Designing a minibinder for the ribonuclease P protein component from Planctomycetota

Target sequence: MKKNGHPKSARLCAGADFKAVLEHKLFARNGLMTLYAKPNADKKTRFGVSVSSKTASAVGRNRLKRLSREAFRLNRDAVRSNFDYLIIFSPLLSRSKSCDINKLSLKDVRGSFLELLERIYKRIEN

Starting binder sequence: DEELQEILKEAEFMVRAFPKDSERRRRARRIYEEAKRIFEEYRREARRVLRRDPDPEELEKLSDDAEFRLMQALAMIFMLMFEAEEQ

Modelled complex:
Amino acid sequence: MKKNGHPKSARLCAGADFKAVLEHKLFARNGLMTLYAKPNADKKTRFGVSVSSKTASAVGRNRLKRLSREAFRLNRDAVRSNFDYLIIFSPLLSRSKSCDINKLSLKDVRGSFLELLERIYKRIEN
Amino acid sequence: DEELQEILKEAEFMVRAFPKDSERRRRARRIYEEAKRIFEEYRREARRVLRRDPDPEELEKLSDDAEFRLMQALAMIFMLMFEAEEQ
Repeated sequence: MKKNGHPKSARLCAGADFKAVLEHKLFARNGLMTLYAKPNADKKTRFGVSVSSKTASAVGRNRLKRLSREAFRLNRDAVRSNFDYLIIFSPLLSRSKSCDINKLSLKDVRGSFLELLERIYKRIEN
Repeated sequence: DEELQEILKEAEFMVRAFPKDSERRRRARRIYEEAKRIFEEYRREARRVLRRDPDPEELEKLSDDAEFRLMQALAMIFMLMFEAEEQ
């Protein structure tokens, strides 16, 4: 036997982890994405990003995921440790005239991520 | 109300992301329909509070509860979508 029993150790796609994030009511959303967060106590910070196949092509989805991981990496000092984070891009982007997914920049994704992160941390402080 | 309606709009759109006539689409639609019922309940209760003795704190609690429940519904639909797109 060679497989680990952790099929999604780096992703927050498992039902129990997903529901646990909702239990804390820690989320923020805008026209681009919803950011979810939950304290994970003694676990290392985990980061996940999901994009529906109806939102973008495989290439577009991979690009959005890459931009999101880069935004997370570039802002690591601003991101609190011992949290699970999940970004879900809005499926409505596929019909937006104001947002061309293929032209979405790192600056756009990073700005959205930081805005939502700030809103989440304000909820924790209050 | 506008933020809650946006959540419902996104949920409805996501239902359409599932293949037509699929079991996952039917499950997603049922979840969406329950979310609509929750929103209608919120609207009725908010109107009752406003009509009798408006309390900003009570209205905020109603809004927060509704937002939480609608976001749970949206998350359940996301879970169905992730399962369908499992890599």

All structures and effects on binding here come from a prediction model and are presumably reasonable guesses, not measurements.

1. In the starting binder, our current lead, A17 rests against the target's K54, and E85 hydrogen-bonds to the target's S52 and S53. What do the swaps A17I and E85S do? The mutant ranks about the same, so the lead stays. I17 still meets K54, while S85 has no lasting contact. The contacts don't explain why losing those bonds costs nothing overall.

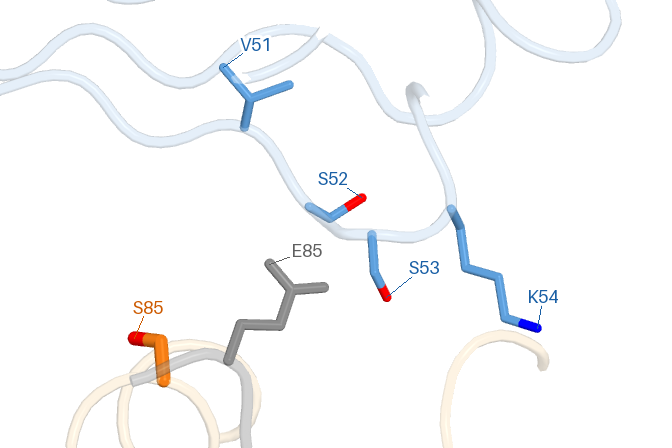
E85S near the target's S52, S53 and K54, with the old side chain gray, the new one orange and target residues blue. Only one of the repeated predictions is pictured each time, with dashes for its possible hydrogen bonds; the text goes by what most predictions agree on, which may be fewer bonds.

2. The binder's F13, in helix 1, lies against the target's P91, L92 and R95, while Q72, in helix 3, has no steady partner. How does F13V with Q72Y fare? The ranking holds level, and neither swap is kept. V13 touches the target's K54 instead, Y72 hydrogen-bonds to its E23, and the binder's E85 loses its bonds to S53. Gains and losses may cancel.

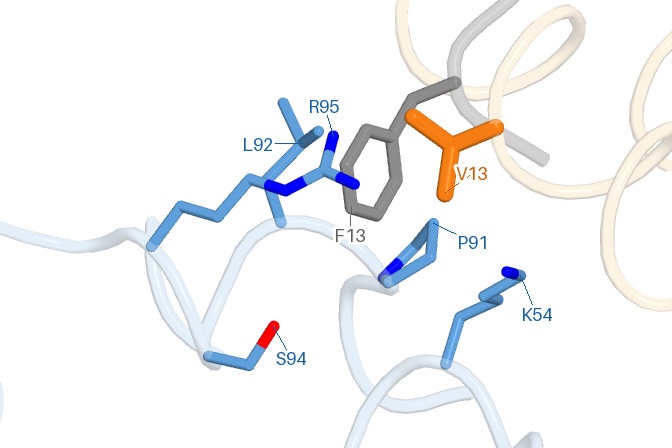
F13V with the target's K54, P91, L92 and R95.

3. The binder's E10 forms a salt bridge with the target's R29 and touches S90, P91 and L92; A75 sits against the target's L22. What follows from E10S and A75I? This mutant ranks worse and is dropped. It cannot be placed reliably on the target, so any reason is tentative: serine gives up the charge, and isoleucine may crowd L22.

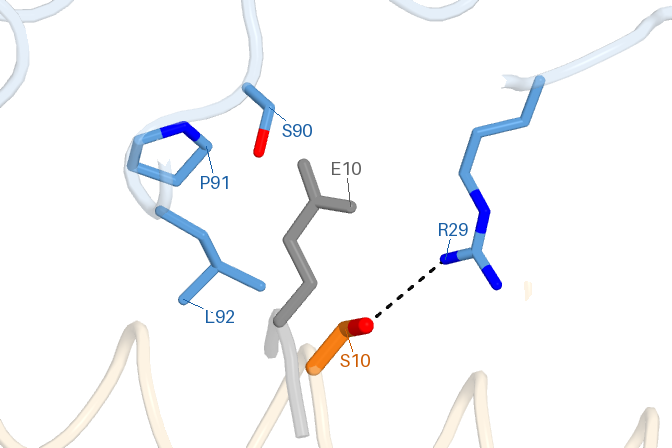
E10S with the target's R29, S90, P91 and L92.

4. The binder's A17 touches the target's K54, and F82, in helix 3, contacts the target's F18, S50 and I88. Where do A17L and F82M leave the design? It ranks far better and becomes the current lead. L17 spans the target's K54 and P91, and M82 lies along V51 and S52. The binder's E10 also gains a hydrogen bond to the target's S90, and F78 meets S50. Leucine's reach and methionine's flexibility may let the helices settle more closely, though their shares can't be separated.

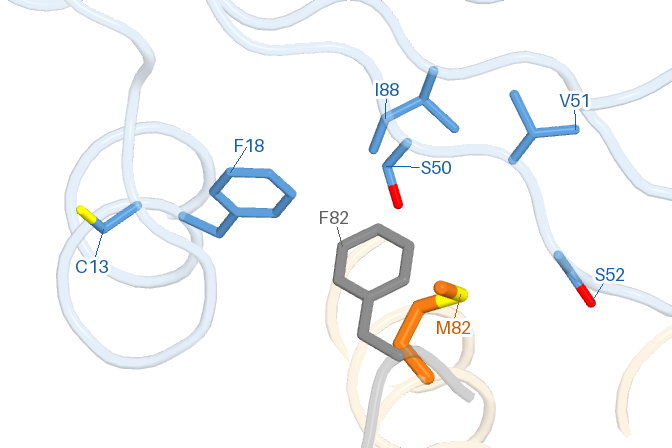
F82M with the target's F18, S50, V51, S52 and I88.

5. The binder's L74 only grazes the target's R29, while E85 bonds to the target's S52 and S53. What happens with L74V and E85M? The result ranks far worse, and the lead stands. No dependable binding arrangement emerges. Methionine is a poor partner for serine hydroxyls, and valine favors helices less than leucine, so either could contribute.

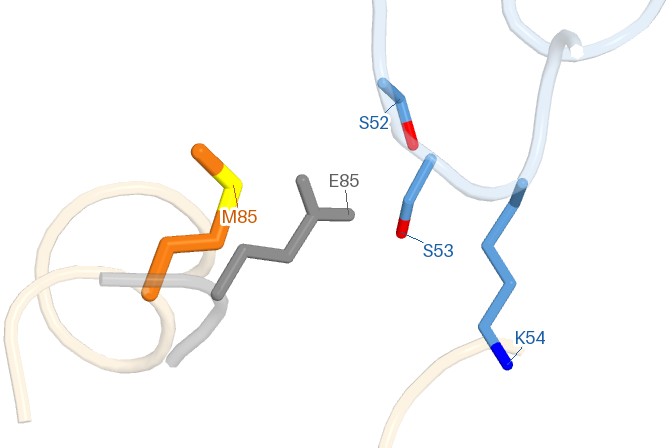
E85M beside the target's S52, S53 and K54.

6. The binder's F78 rests on the target's S50 and I88, and E85 bonds to the target's S52 and S53. How does F78Y with E85D compare? It ties, roughly, and is not adopted. Y78 adds a hydrogen bond to S50, but the shorter D85 holds only S53, and the binder's L17 leaves the target's P91. The new bond may offset those losses.

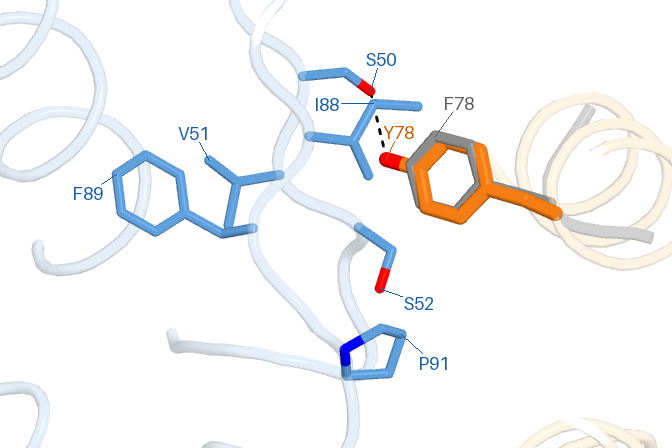
F78Y with the target's S50, I88 and P91.

7. In the current lead, E67 brushes the target's F27 and R123, and A75 meets the target's L22. What if both become arginine, as E67R and A75R? The mutant ranks far worse and is set aside. R75 makes a salt bridge with the target's E23, but R67 brings positive charge close to R123. That repulsion, or the extra bulk beside L22, probably outweighs the bridge.

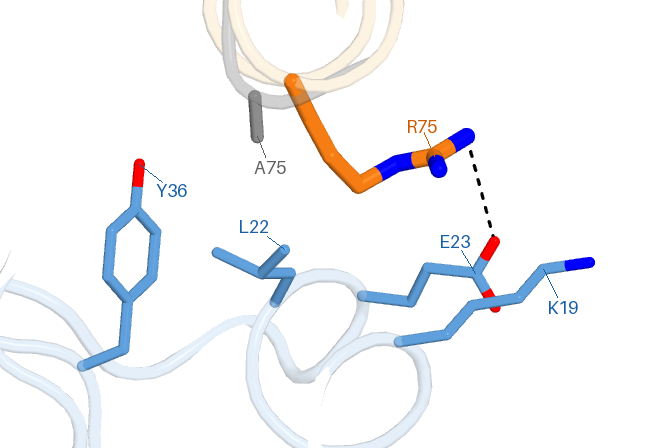
A75R with the target's K19, L22 and E23.

8. The binder's D64 has no regular target contact, and F78 lies on the target's S50 and I88. What comes of D64N and F78W? The pair ranks better, and both swaps pass into the current lead. W78 hydrogen-bonds to S50 and spreads over the target's V51, S52, I88 and P91, while N64 stays unengaged. A broad ring with a polar group plausibly suits this mixed surface, though an indirect effect of N64 is possible.

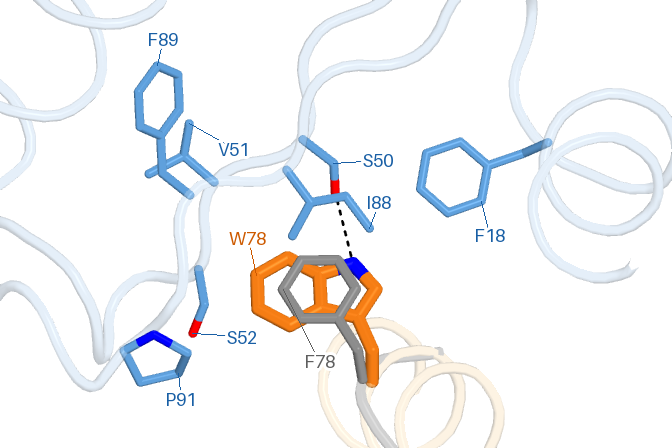
F78W with the target's S50, V51, S52, I88 and P91.

9. The binder's M71 lies across the target's F27 and R29, and E85 bonds to the target's S52 and S53. How do M71A and E85H turn out? They rank far worse and are discarded. The binder's position becomes uncertain. Alanine presumably leaves F27 uncovered, and histidine may fit the serine loop poorly.

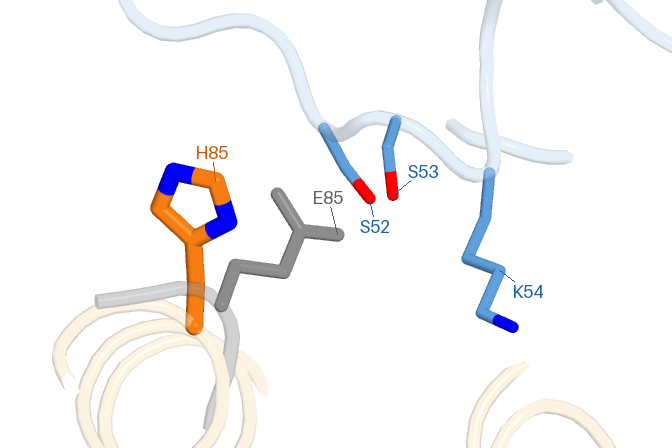
E85H, overlaid on the earlier design's pose, with the target's S52, S53 and K54.

10. The binder's E10 pairs with the target's R29, bonds to S90 and touches L92, while E85 holds the target's S52 and S53. What is the effect of E10Q and E85D? The design ranks far worse, leaving the lead unchanged. Q10 hydrogen-bonds to R29 without a salt bridge, and D85 bonds only to S53. Since E85D was tolerated in mutant 6, the lost charge at 10 is the likelier cause, though the backgrounds differ.

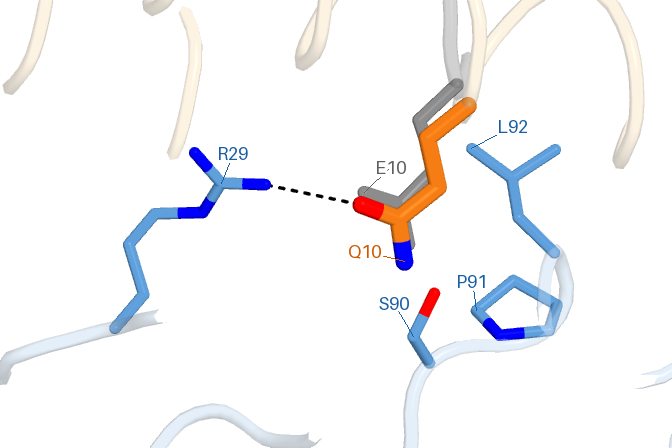
E10Q with the target's R29, S90, P91 and L92.

11. In the binder's helix 1, F13 covers the target's P91, L92 and R95, and L17 touches K54 and P91. What about F13I with L17F? This combination ranks worse and is not kept. F17 retains leucine's partners, but I13 reaches only L92. Reduced coverage of the target's helix may matter, as may small shifts around the binder's W78 and M82.

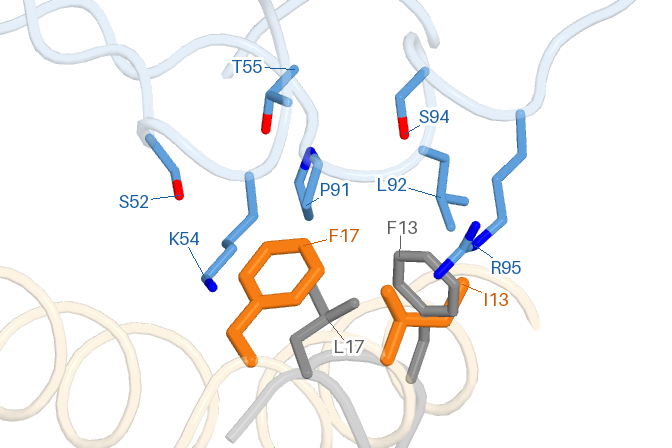
L17F and F13I with the target's K54, P91, L92 and R95.

12. The binder's F13 contacts the target's P91, L92 and R95, and E85 bonds to its S52 and S53. How does leucine do at both sites, in F13L and E85L? Far worse is the ranking, so the lead remains. L13 keeps only L92, and L85 touches the serines without bonding to them. A greasy side chain against hydroxyls likely compounds the loss of the ring.

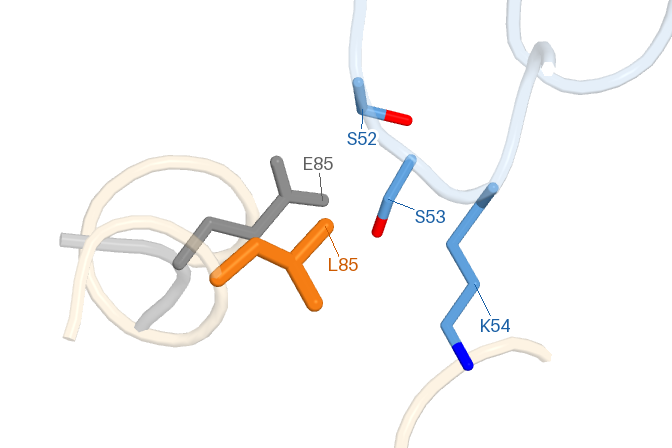
E85L beside the target's S52, S53 and K54.

13. The binder's W78 bonds to the target's S50 and covers V51, S52, I88 and P91; E85 bonds to S52 and S53. What do W78R and E85D bring? The mutant ranks worse and goes no further. R78 hydrogen-bonds to the target's T34 and Y36 and still touches I88, but it approaches the positive R29, while D85 holds only S53. The new bonds probably cannot repay the repulsion and lost coverage.

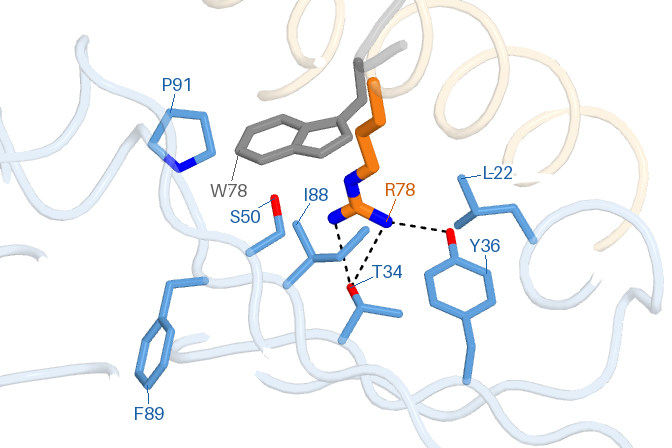
W78R with the target's T34, Y36, S50 and I88.

14. The binder's E67 now rests on the target's F27 and forms a salt bridge with R123, and M79 touches the target's K19 and L22. How do E67G and M79F perform? They rank worse, and both are left behind. G67 has no stable contact, and F79 trades L22 for the target's G15. Glycine removes the bridge and may loosen helix 3, though F79 could share the cost.

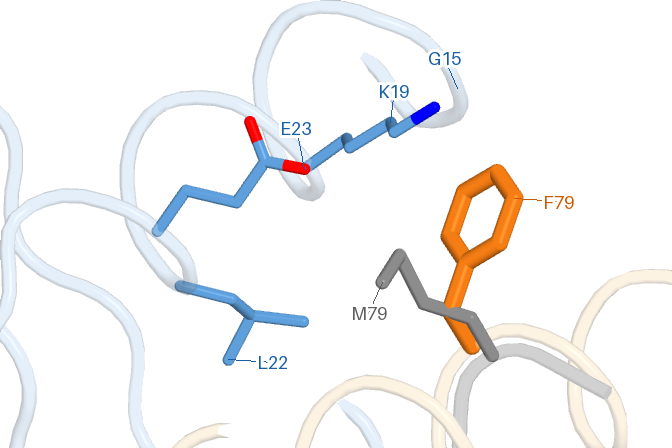
M79F with the target's G15, K19 and L22.

15. The binder's F68 leans on the target's K25, and W78 covers the target's S50, V51, S52, I88 and P91. Where does F68T with W78Y land? It ranks better and takes over as the current lead. T68 still touches K25. Y78 keeps the hydrogen bond to S50 and contact with I88 and P91, and the binder's M81 now meets P91 too. Tyrosine may supply the essentials with less bulk, and threonine may suit a spot beside lysine, but neither swap is tested alone.

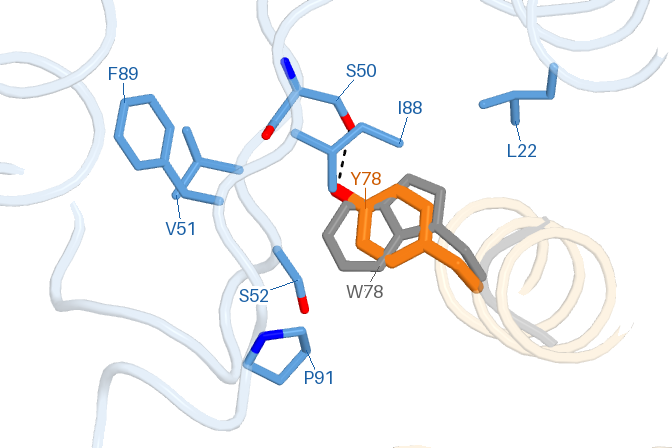
W78Y with the target's S50, I88 and P91.

16. The binder's E67 engages the target's F27 and R123, and Q72 touches the target's K25. What results from E67A and Q72E? The mutant ranks worse, so the lead carries on. E72 gains a salt bridge with K25, but A67 merely skims F27, and the binder's Y78 loses the target's S50. The new bridge apparently does not replace the one to R123.

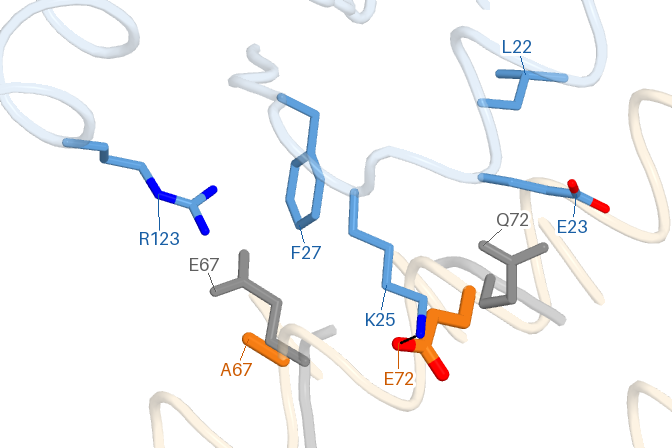
Q72E and E67A with the target's K25, F27 and R123.

17. Neither E6 nor K9, in the binder's helix 1, has a steady target partner. What do E6S and K9D do? The ranking scarcely moves, and the swaps are not retained. S6 grazes the target's R29, D9 stays free, and the binder's E3 picks up a salt bridge with R29. These positions seem too peripheral to matter much.

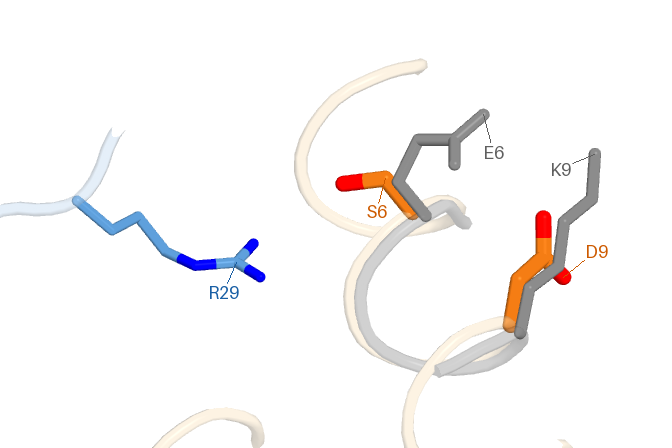
E6S and K9D with the target's R29.

18. The binder's F13 lies on the target's P91, L92 and R95, and A75 faces the target's L22. How do F13Q and A75L compare with the lead? They rank worse and are not carried forward. Q13 touches only L92, L75 finds no partner beyond L22, and the binder's E10 loses its bond to the target's S90. Lost ring contacts and added bulk at 75 may both count.

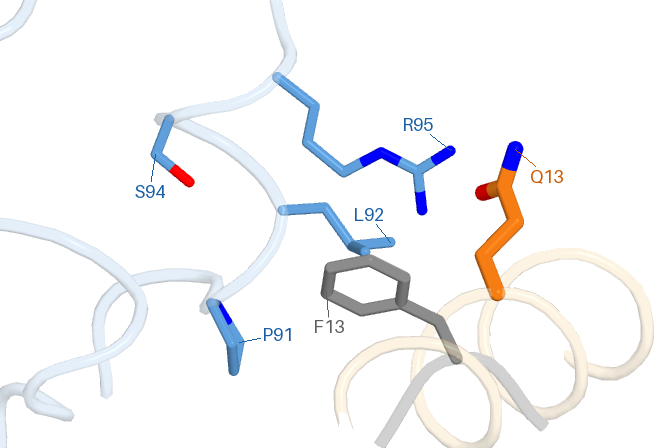
F13Q with the target's P91, L92 and R95.

19. The binder's E67 engages the target's F27 and R123, and E85 bonds to the target's S52 and S53. What happens with E67Q and E85S? This mutant ranks far worse, and the lead stays. Q67 hardly reaches F27, S85 has no lasting contact, and the binder's Y78 loses the target's S50. E85S was tolerated in mutant 1, so the cost may come from position 67, or from weakening both ends of the contact along helix 3 together.

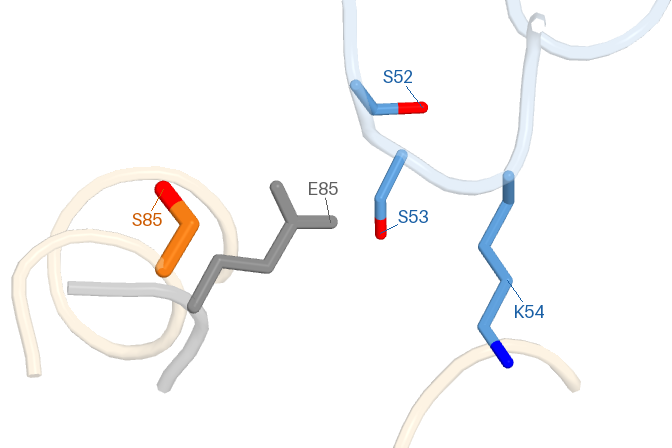
E85S near the target's S52, S53 and K54.

The best design is mutant 15, which carries A17L, D64N, F68T, F78Y and F82M. It ranks far better than the start, and its interface is predicted with confidence.

Final binder sequence: DEELQEILKEAEFMVRLFPKDSERRRRARRIYEEAKRIFEEYRREARRVLRRDPDPEELEKLSNDAETRLMQALAMIYMLMMEAEEQ

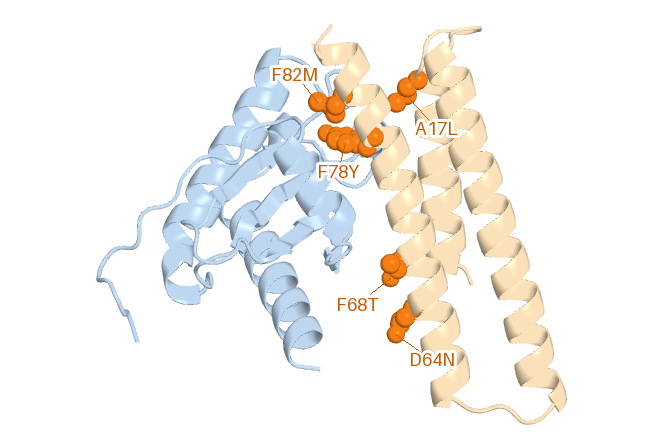
The whole final complex, with the target pale blue, the binder pale orange and side chains that differ from the start as orange spheres.

The predictions favor a binder with nonpolar contacts framed by acidic side chains. In helix 1, they favor glutamate at 10 for the target's R29 and S90, phenylalanine at 13 over its P91, L92 and R95, and leucine at 17 between its K54 and P91. In helix 3, they favor glutamate at 67 for the target's R123, methionine at 71 against F27, and small alanine at 75 facing L22. Binder position 78 appears to want an aromatic ring that can hydrogen-bond to the target's S50, with flexible methionines nearby at 79 and 82. Glutamate at 85 best engages the target's S52 and S53, although serine and aspartate are each tolerated in one setting.

The predictions disfavor removing the negative charge at binder positions 10 or 67, placing arginine near the target's R29 or R123, enlarging position 75, and putting nonpolar residues or histidine at 85. Replacing the ring at 13 usually accompanies a worse ranking. Because every swap comes paired with another, these preferences remain inferences.